Scientist: The target is the Smg homolog from Betaproteobacteria: MFDVLVYLYENYWQPDACPDHRQLSRKLSAVGFENEEIEDALSWLDGLATAAESHSGEQSAHALRVYSPMEQEHLGEASIGFVSFLESAGVLRAPMREMVIDRAMAIPAGPLAVEDLKIIVLMVFWSLGEEPDALILDELFVDDEDRLIH

The starting minibinder is: GPIVEIPLKRPAEGIVQFIRNAGLPPKNSDNPPGRLYVDLEYDPKRQILRAEMIGEMKEEDRTEDNLEKMRLFMEEVLEALYERVEEYEELNQ

A model of the two together, with the target as the first chain:
Amino acid sequence: MFDVLVYLYENYWQPDACPDHRQLSRKLSAVGFENEEIEDALSWLDGLATAAESHSGEQSAHALRVYSPMEQEHLGEASIGFVSFLESAGVLRAPMREMVIDRAMAIPAGPLAVEDLKIIVLMVFWSLGEEPDALILDELFVDDEDRLIH
Amino acid sequence: GPIVEIPLKRPAEGIVQFIRNAGLPPKNSDNPPGRLYVDLEYDPKRQILRAEMIGEMKEEDRTEDNLEKMRLFMEEVLEALYERVEEYEELNQ
């Protein structure tokens, strides 16, 4: 599913630029993605809009998010450390952090690889129509650097 | 929510960032519905770390059982907080 998510990020500036799910599924199939892989990615993406609506409001700059035992087991130390790093750098606001965690917990296989968490962070920015700066893109490991280089 | 103030033996300008990097993992609690945040602030004049426990729970989930789970979760986080303070002070002797 993550390869599908990267493809969507690279080919559409934001969710509003995407065709409807039927047209998008046909496009992804024509590109060569398997149907299960497409269905998993699109189902996961539907939850992204729901996660955005469920997490609102601001917290103090001093608030530290405490991770539950289930979240610690599923995310792993490396992923939690990366989220904490982005928060400390002022990149990841509290609502965005909760979207990242919610969508990471929706991935069925744990513990989550940090590389996959980085794609989730990228898709949260994408879903909000926000583009990370170049330094943050370097941390997120964007595969479509060839597009930007040319 | 509950507030604790922890006096430090030495100036600890980096303690909040140290705790943010290390986290406050609870060890034994059930997962309560909702979320827990800890608002951390270091007062350099008093050499005190102030921590406020902030629980977030939907109104529909605020049963007596779930509030107790959140309270127990907060106690484990407080224990982790004291452990982090001790770690910081040992590293900065």

Colleague: All the structures and binding effects here come from computation rather than measurement.

Scientist: Where does a binder with S to W at position 29 and V to W at position 38 stand against the start?

Colleague: Far behind in predicted binding. Binder V38 pairs its backbone with target L64, while S29 only grazes target P69. The mutant has no reliable pose. Tryptophan may crowd the paired strand, but either replacement could be responsible.

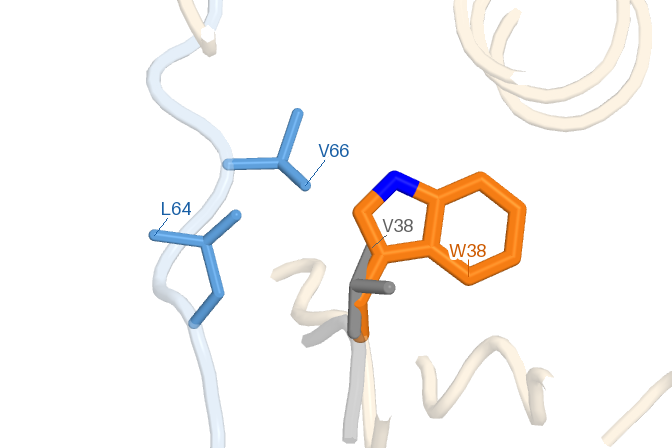
V to W at position 38 near target L64 and V66, with the old side chain gray, the new orange and target residues blue. In every panel, a dashed line is a polar contact in that particular model; the description keeps to bonds found in a majority of the models.

Scientist: Would R to E at position 20, D to L at 39 and F to V at 73 help or hurt?

Colleague: Hurt badly, the prediction says. Originally, R20 hydrogen-bonds to the backbone of target H62 and A63, D39 bonds to target S60, and F73 rests against target V66 and S68. The mutant cannot be placed confidently, so which change matters is unclear.

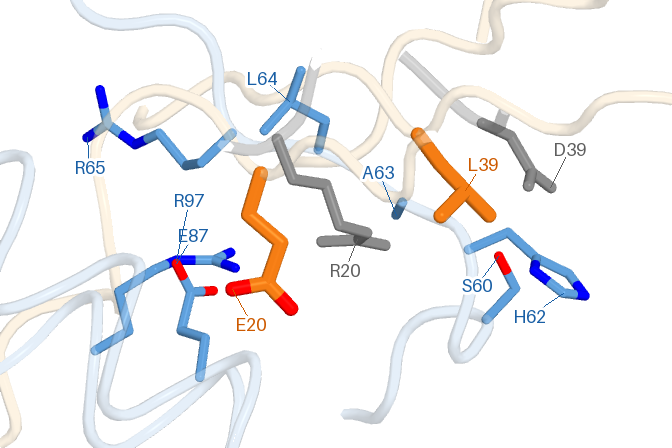
R to E at position 20 and D to L at 39, overlaid on the earlier pose near target S60, H62 and A63.

Scientist: What verdict would you give N to R at position 21 with R to M at 35?

Colleague: Neutral; predicted binding is flat. Position 21 makes no lasting contact either way. Methionine loses R35's salt bridge to target E98 but keeps the packing and removes a positive charge near target R65, so the effects may cancel.

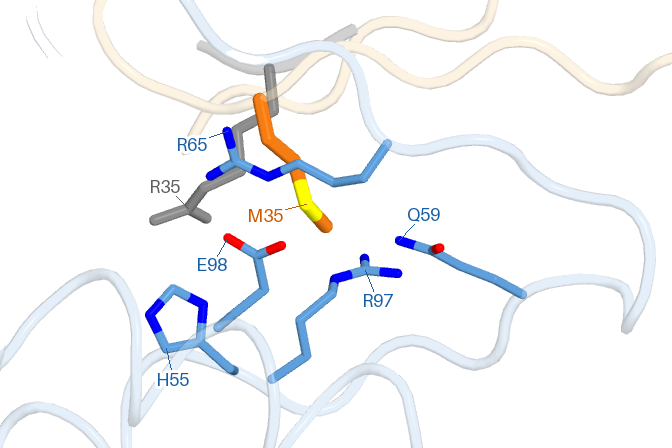
R to M at position 35, near target R65 and E98.

Scientist: Where do S to E at position 29, N to I at 31 and L to G at 36 leave us?

Colleague: Behind the start, as modelled, with no dependable pose. Binder N31 originally touches target M70, and L36 both packs and pairs backbones with target V66. Glycine removes that side chain and may loosen the strand, though its effect isn't isolated.

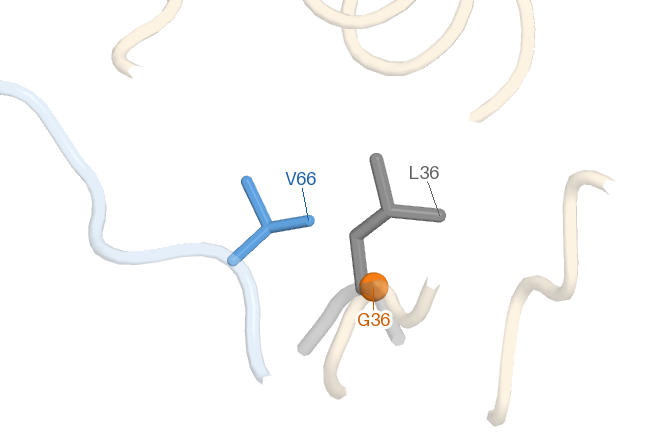
L to G at position 36, beside target V66.

Scientist: Does N to W at position 31 alone help or hurt?

Colleague: Neither, in the prediction. This loop residue trades target M70 for V66, S68 and P69, while binder F73 loses target S68. The large ring seems to redistribute packing without a net gain.

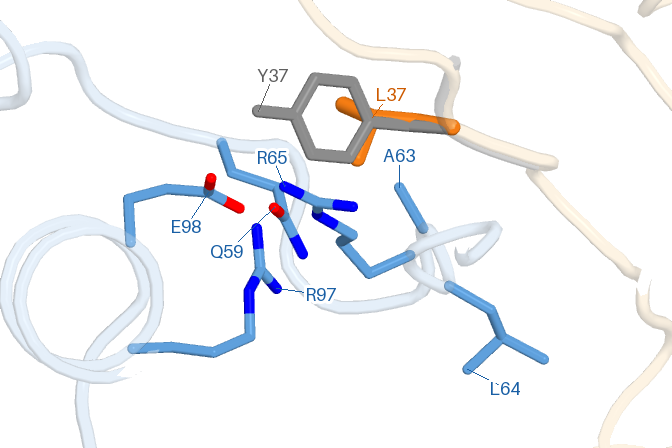
Y to L at position 37, near target Q59 and R65.

Scientist: And your verdict on I to W at position 19, Y to L at 37 and F to Q at 73, the mutant that comes just before that one?

Colleague: Neutral for computed binding. Binder W19 packs against target L64, which isoleucine only brushed. L37 still lies against target Q59 and R65 but lacks tyrosine's hydrogen bond, and Q73 gives up most of phenylalanine's packing. Gains may offset losses.

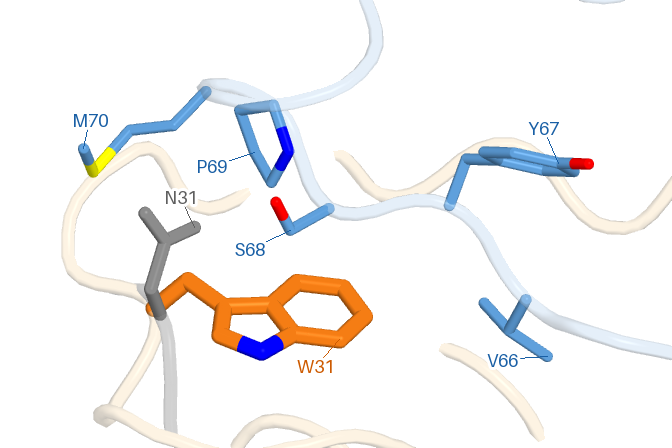
N to W at position 31, near target V66, S68, P69 and M70.

Scientist: Where does L to Y at position 40 stand?

Colleague: Level with the start, by prediction. Either side chain reaches from the binder's strand to target L64. Binder Y37 gains a hydrogen bond to target E98, while R20 slips off target L64.

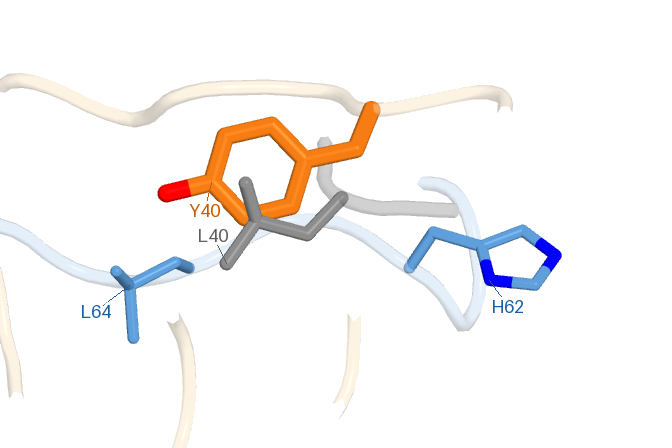
L to Y at position 40, beside target H62 and L64.

Scientist: Would R to M at position 20, L to T at 40 and F to L at 73 help or hurt?

Colleague: Neither, really, as computed. Binder M20 keeps touching target L64 but cannot make arginine's hydrogen bonds. T40 and L73 lose steady contact, and D39 loses its bond to target S60. Binder P26 gains packing against target V66, but the contacts don't readily explain such tolerance.

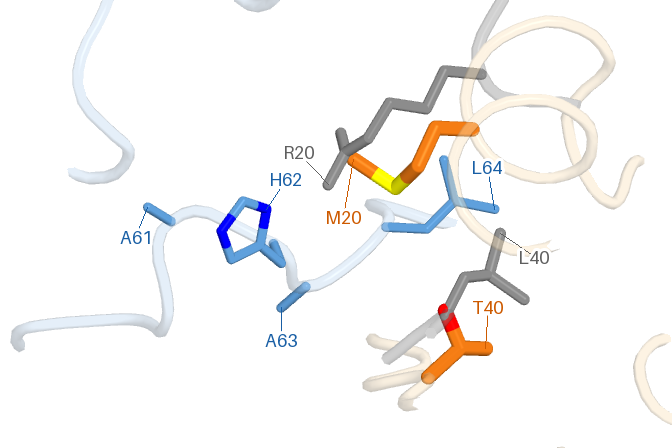
R to M at position 20 and L to T at 40, near target H62, A63 and L64.

Scientist: What is the verdict on D to A at position 39?

Colleague: Favourable; predicted binding rises sharply, making this the best design so far. Alanine gives up the bond to target S60 and only skims H62 and A63. Elsewhere, binder N31 bonds to the target M70 backbone, P32 meets target S68 and Y37 switches its hydrogen bond from target Q59 to E98, although R20 loses some contact. Releasing S60 may let the binder settle differently.

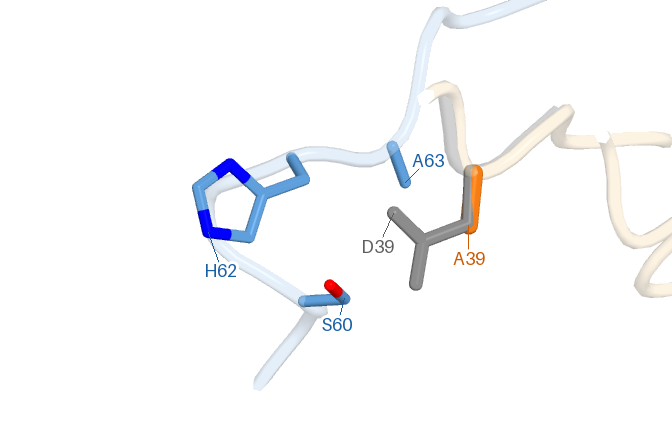
D to A at position 39, near target S60, H62 and A63.

Scientist: Against that design, where does A to D at position 39, with D to E at 65 and F to W at 73, stand?

Colleague: Behind in predicted binding, so it is set aside. Binder D39 regains its bond to target S60, W73 covers target V66 and S68, and position 65 makes no steady contact. The binder's loop loses its hold on target M70 and S68, which may explain the drop.

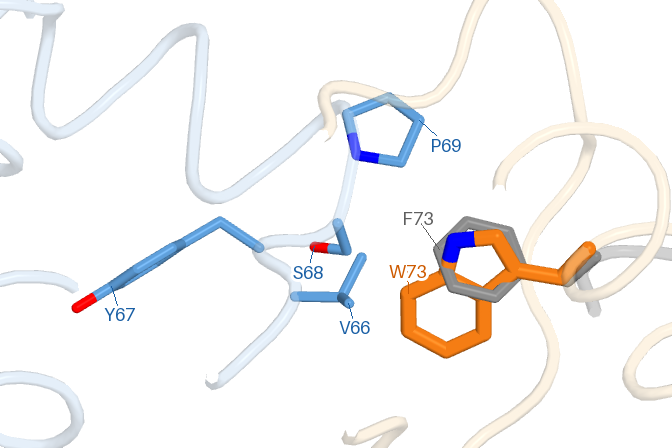
F to W at position 73, near target V66 and S68.

Scientist: Would N to S at position 31, A to D at 39 and A to L at 80 help or hurt?

Colleague: Help, according to the prediction, and all three carry forward. Binder S31 keeps asparagine's contacts with target M70, and P26 gains target V66 and Q72. L80 has no steady contact. Aspartate returns without bonding to target S60, so its effect may depend on how the binder sits. No single replacement can take the credit.

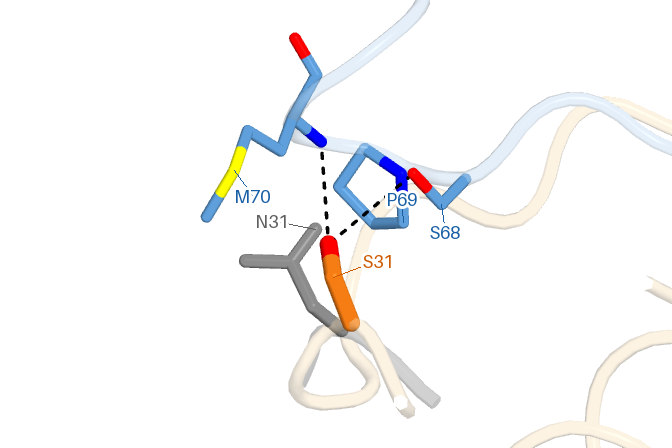
N to S at position 31, near target S68, P69 and M70.

Scientist: How would you judge E to I at position 5 with S to D at 31?

Colleague: Neutral; expected binding is flat, and neither is kept. Binder position 5 doesn't engage the target. D31 retains target M70 and adds a hydrogen bond and packing with S68, perhaps offset by the cost of stripping water from a charged group.

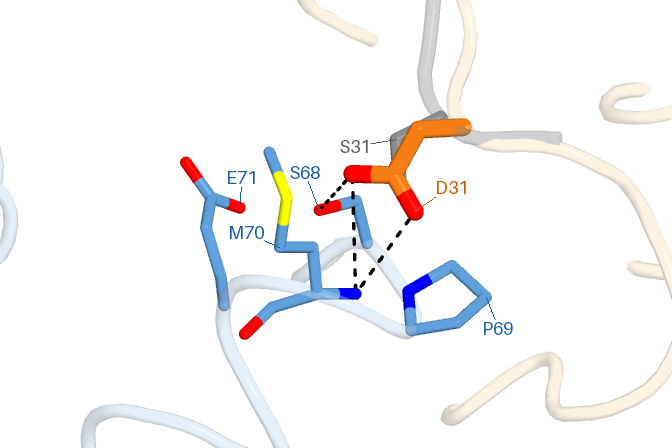
S to D at position 31, near target S68 and M70.

Scientist: Where does the mutant with D to P at position 30 and V to T at 77 stand?

Colleague: Ahead in the prediction, becoming the best design so far. Binder P30 just brushes target P69, T77 packs against target V66 as valine did, and F73 adds target Y67. Proline might steady the loop, but the two replacements aren't tested apart.

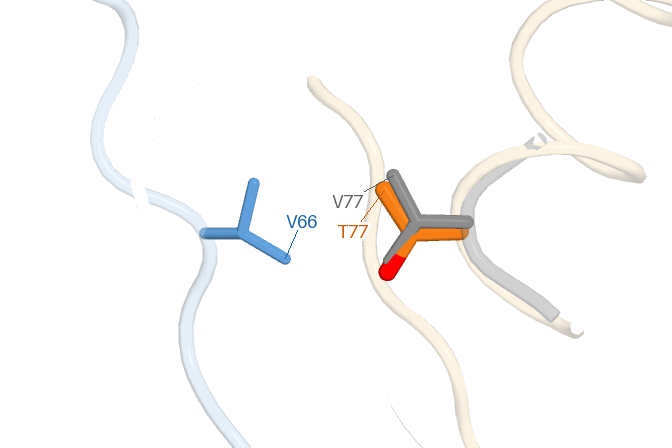
V to T at position 77, beside target V66.

Scientist: Do L to E at position 36, Y to R at 37 and F to L at 73 help or hurt?

Colleague: They hurt predicted binding greatly, leaving no trustworthy pose. Binder L36 and F73 had covered target V66, and Y37 lay against target Q59 and R65. Leucine at 73 was tolerated in an earlier combination, so I suspect the charges: glutamate beside nonpolar V66, and arginine beside positive R65.

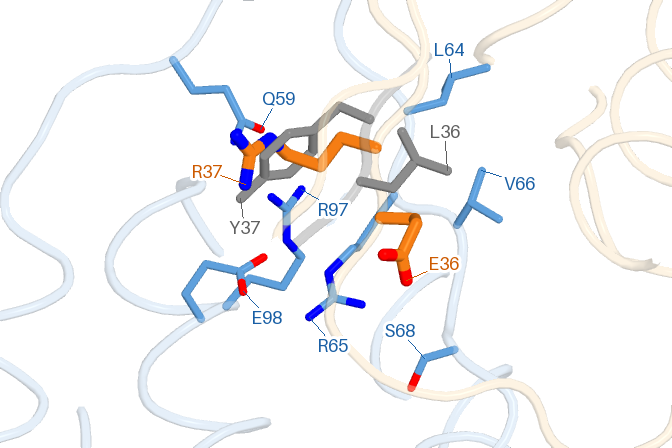
L to E at position 36 and Y to R at 37, near target Q59, R65 and V66.

Scientist: Your verdict on K to E at position 58, F to W at 73 and T to A at 77?

Colleague: Neutral as modelled, so none is kept. Binder W73 preserves the packing along target V66, Y67 and S68, A77 still reaches V66, and position 58 makes no lasting contact. Binder L24 gains target V66, while R35 loses its salt bridge.

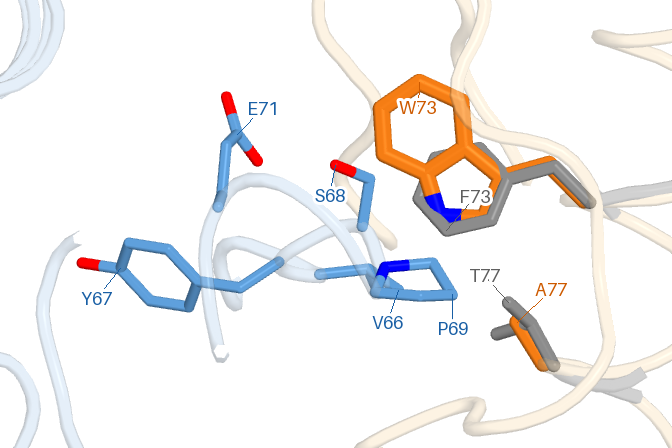
F to W at position 73 and T to A at 77, near target V66, Y67 and S68.

Scientist: Where does R to T at position 20 with K to N at 27 stand?

Colleague: Far behind the best design so far in predicted binding. The shorter side chains lose R20's hydrogen bonds to target H62 and A63 and K27's to target Q72. Binder P26 and S31 lose hydrogen bonds too. Since methionine at 20 was tolerated earlier, losing arginine's bonds may not be the whole cause.

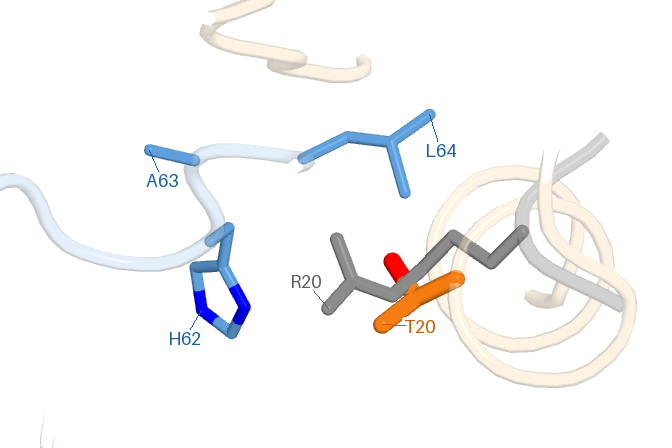
R to T at position 20, near target H62, A63 and L64.

Scientist: Which design ranks highest overall?

Colleague: The one with D to P at position 30, N to S at 31, V to T at 77 and A to L at 80. It is predicted to bind far better than the start, with a confidently modelled interface: GPIVEIPLKRPAEGIVQFIRNAGLPPKNSPSPPGRLYVDLEYDPKRQILRAEMIGEMKEEDRTEDNLEKMRLFMEETLELLYERVEEYEELNQ

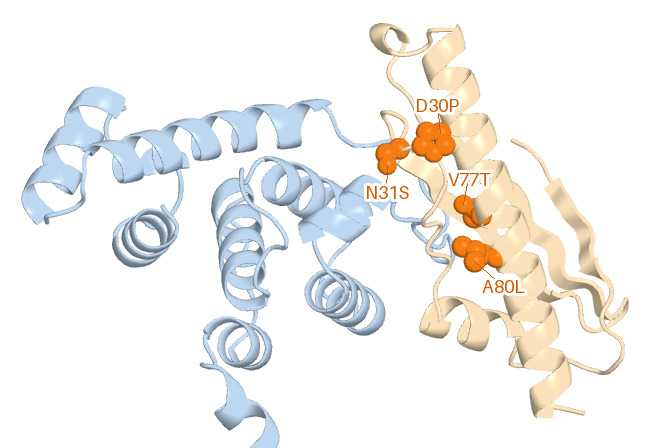
The final complex, with the target pale blue, the binder pale orange and side chains that differ from the start as orange spheres.

Scientist: What does this target want from a binder?

Colleague: The predictions favour a strand that pairs with the target's loop, binder L36 with target V66 and V38 with target L64. Mostly nonpolar packing surrounds it: binder L24 on target L64, P26 and F73 on target V66, and Y37 on target Q59 and R65. An aromatic at 73 preserves packing, though it isn't indispensable, and a small side chain serves at 77.

On the flanks, they favour long hydrogen-bond donors at binder positions 20 and 27, and a small polar residue at 31 reaching the target M70 backbone. Neither a bond to target S60 nor the salt bridge to E98 appears necessary. Avoid glycine or glutamate at binder position 36, arginine at 37, tryptophan at 38, and glutamate or threonine at 20, bearing in mind that each warning comes from combined replacements.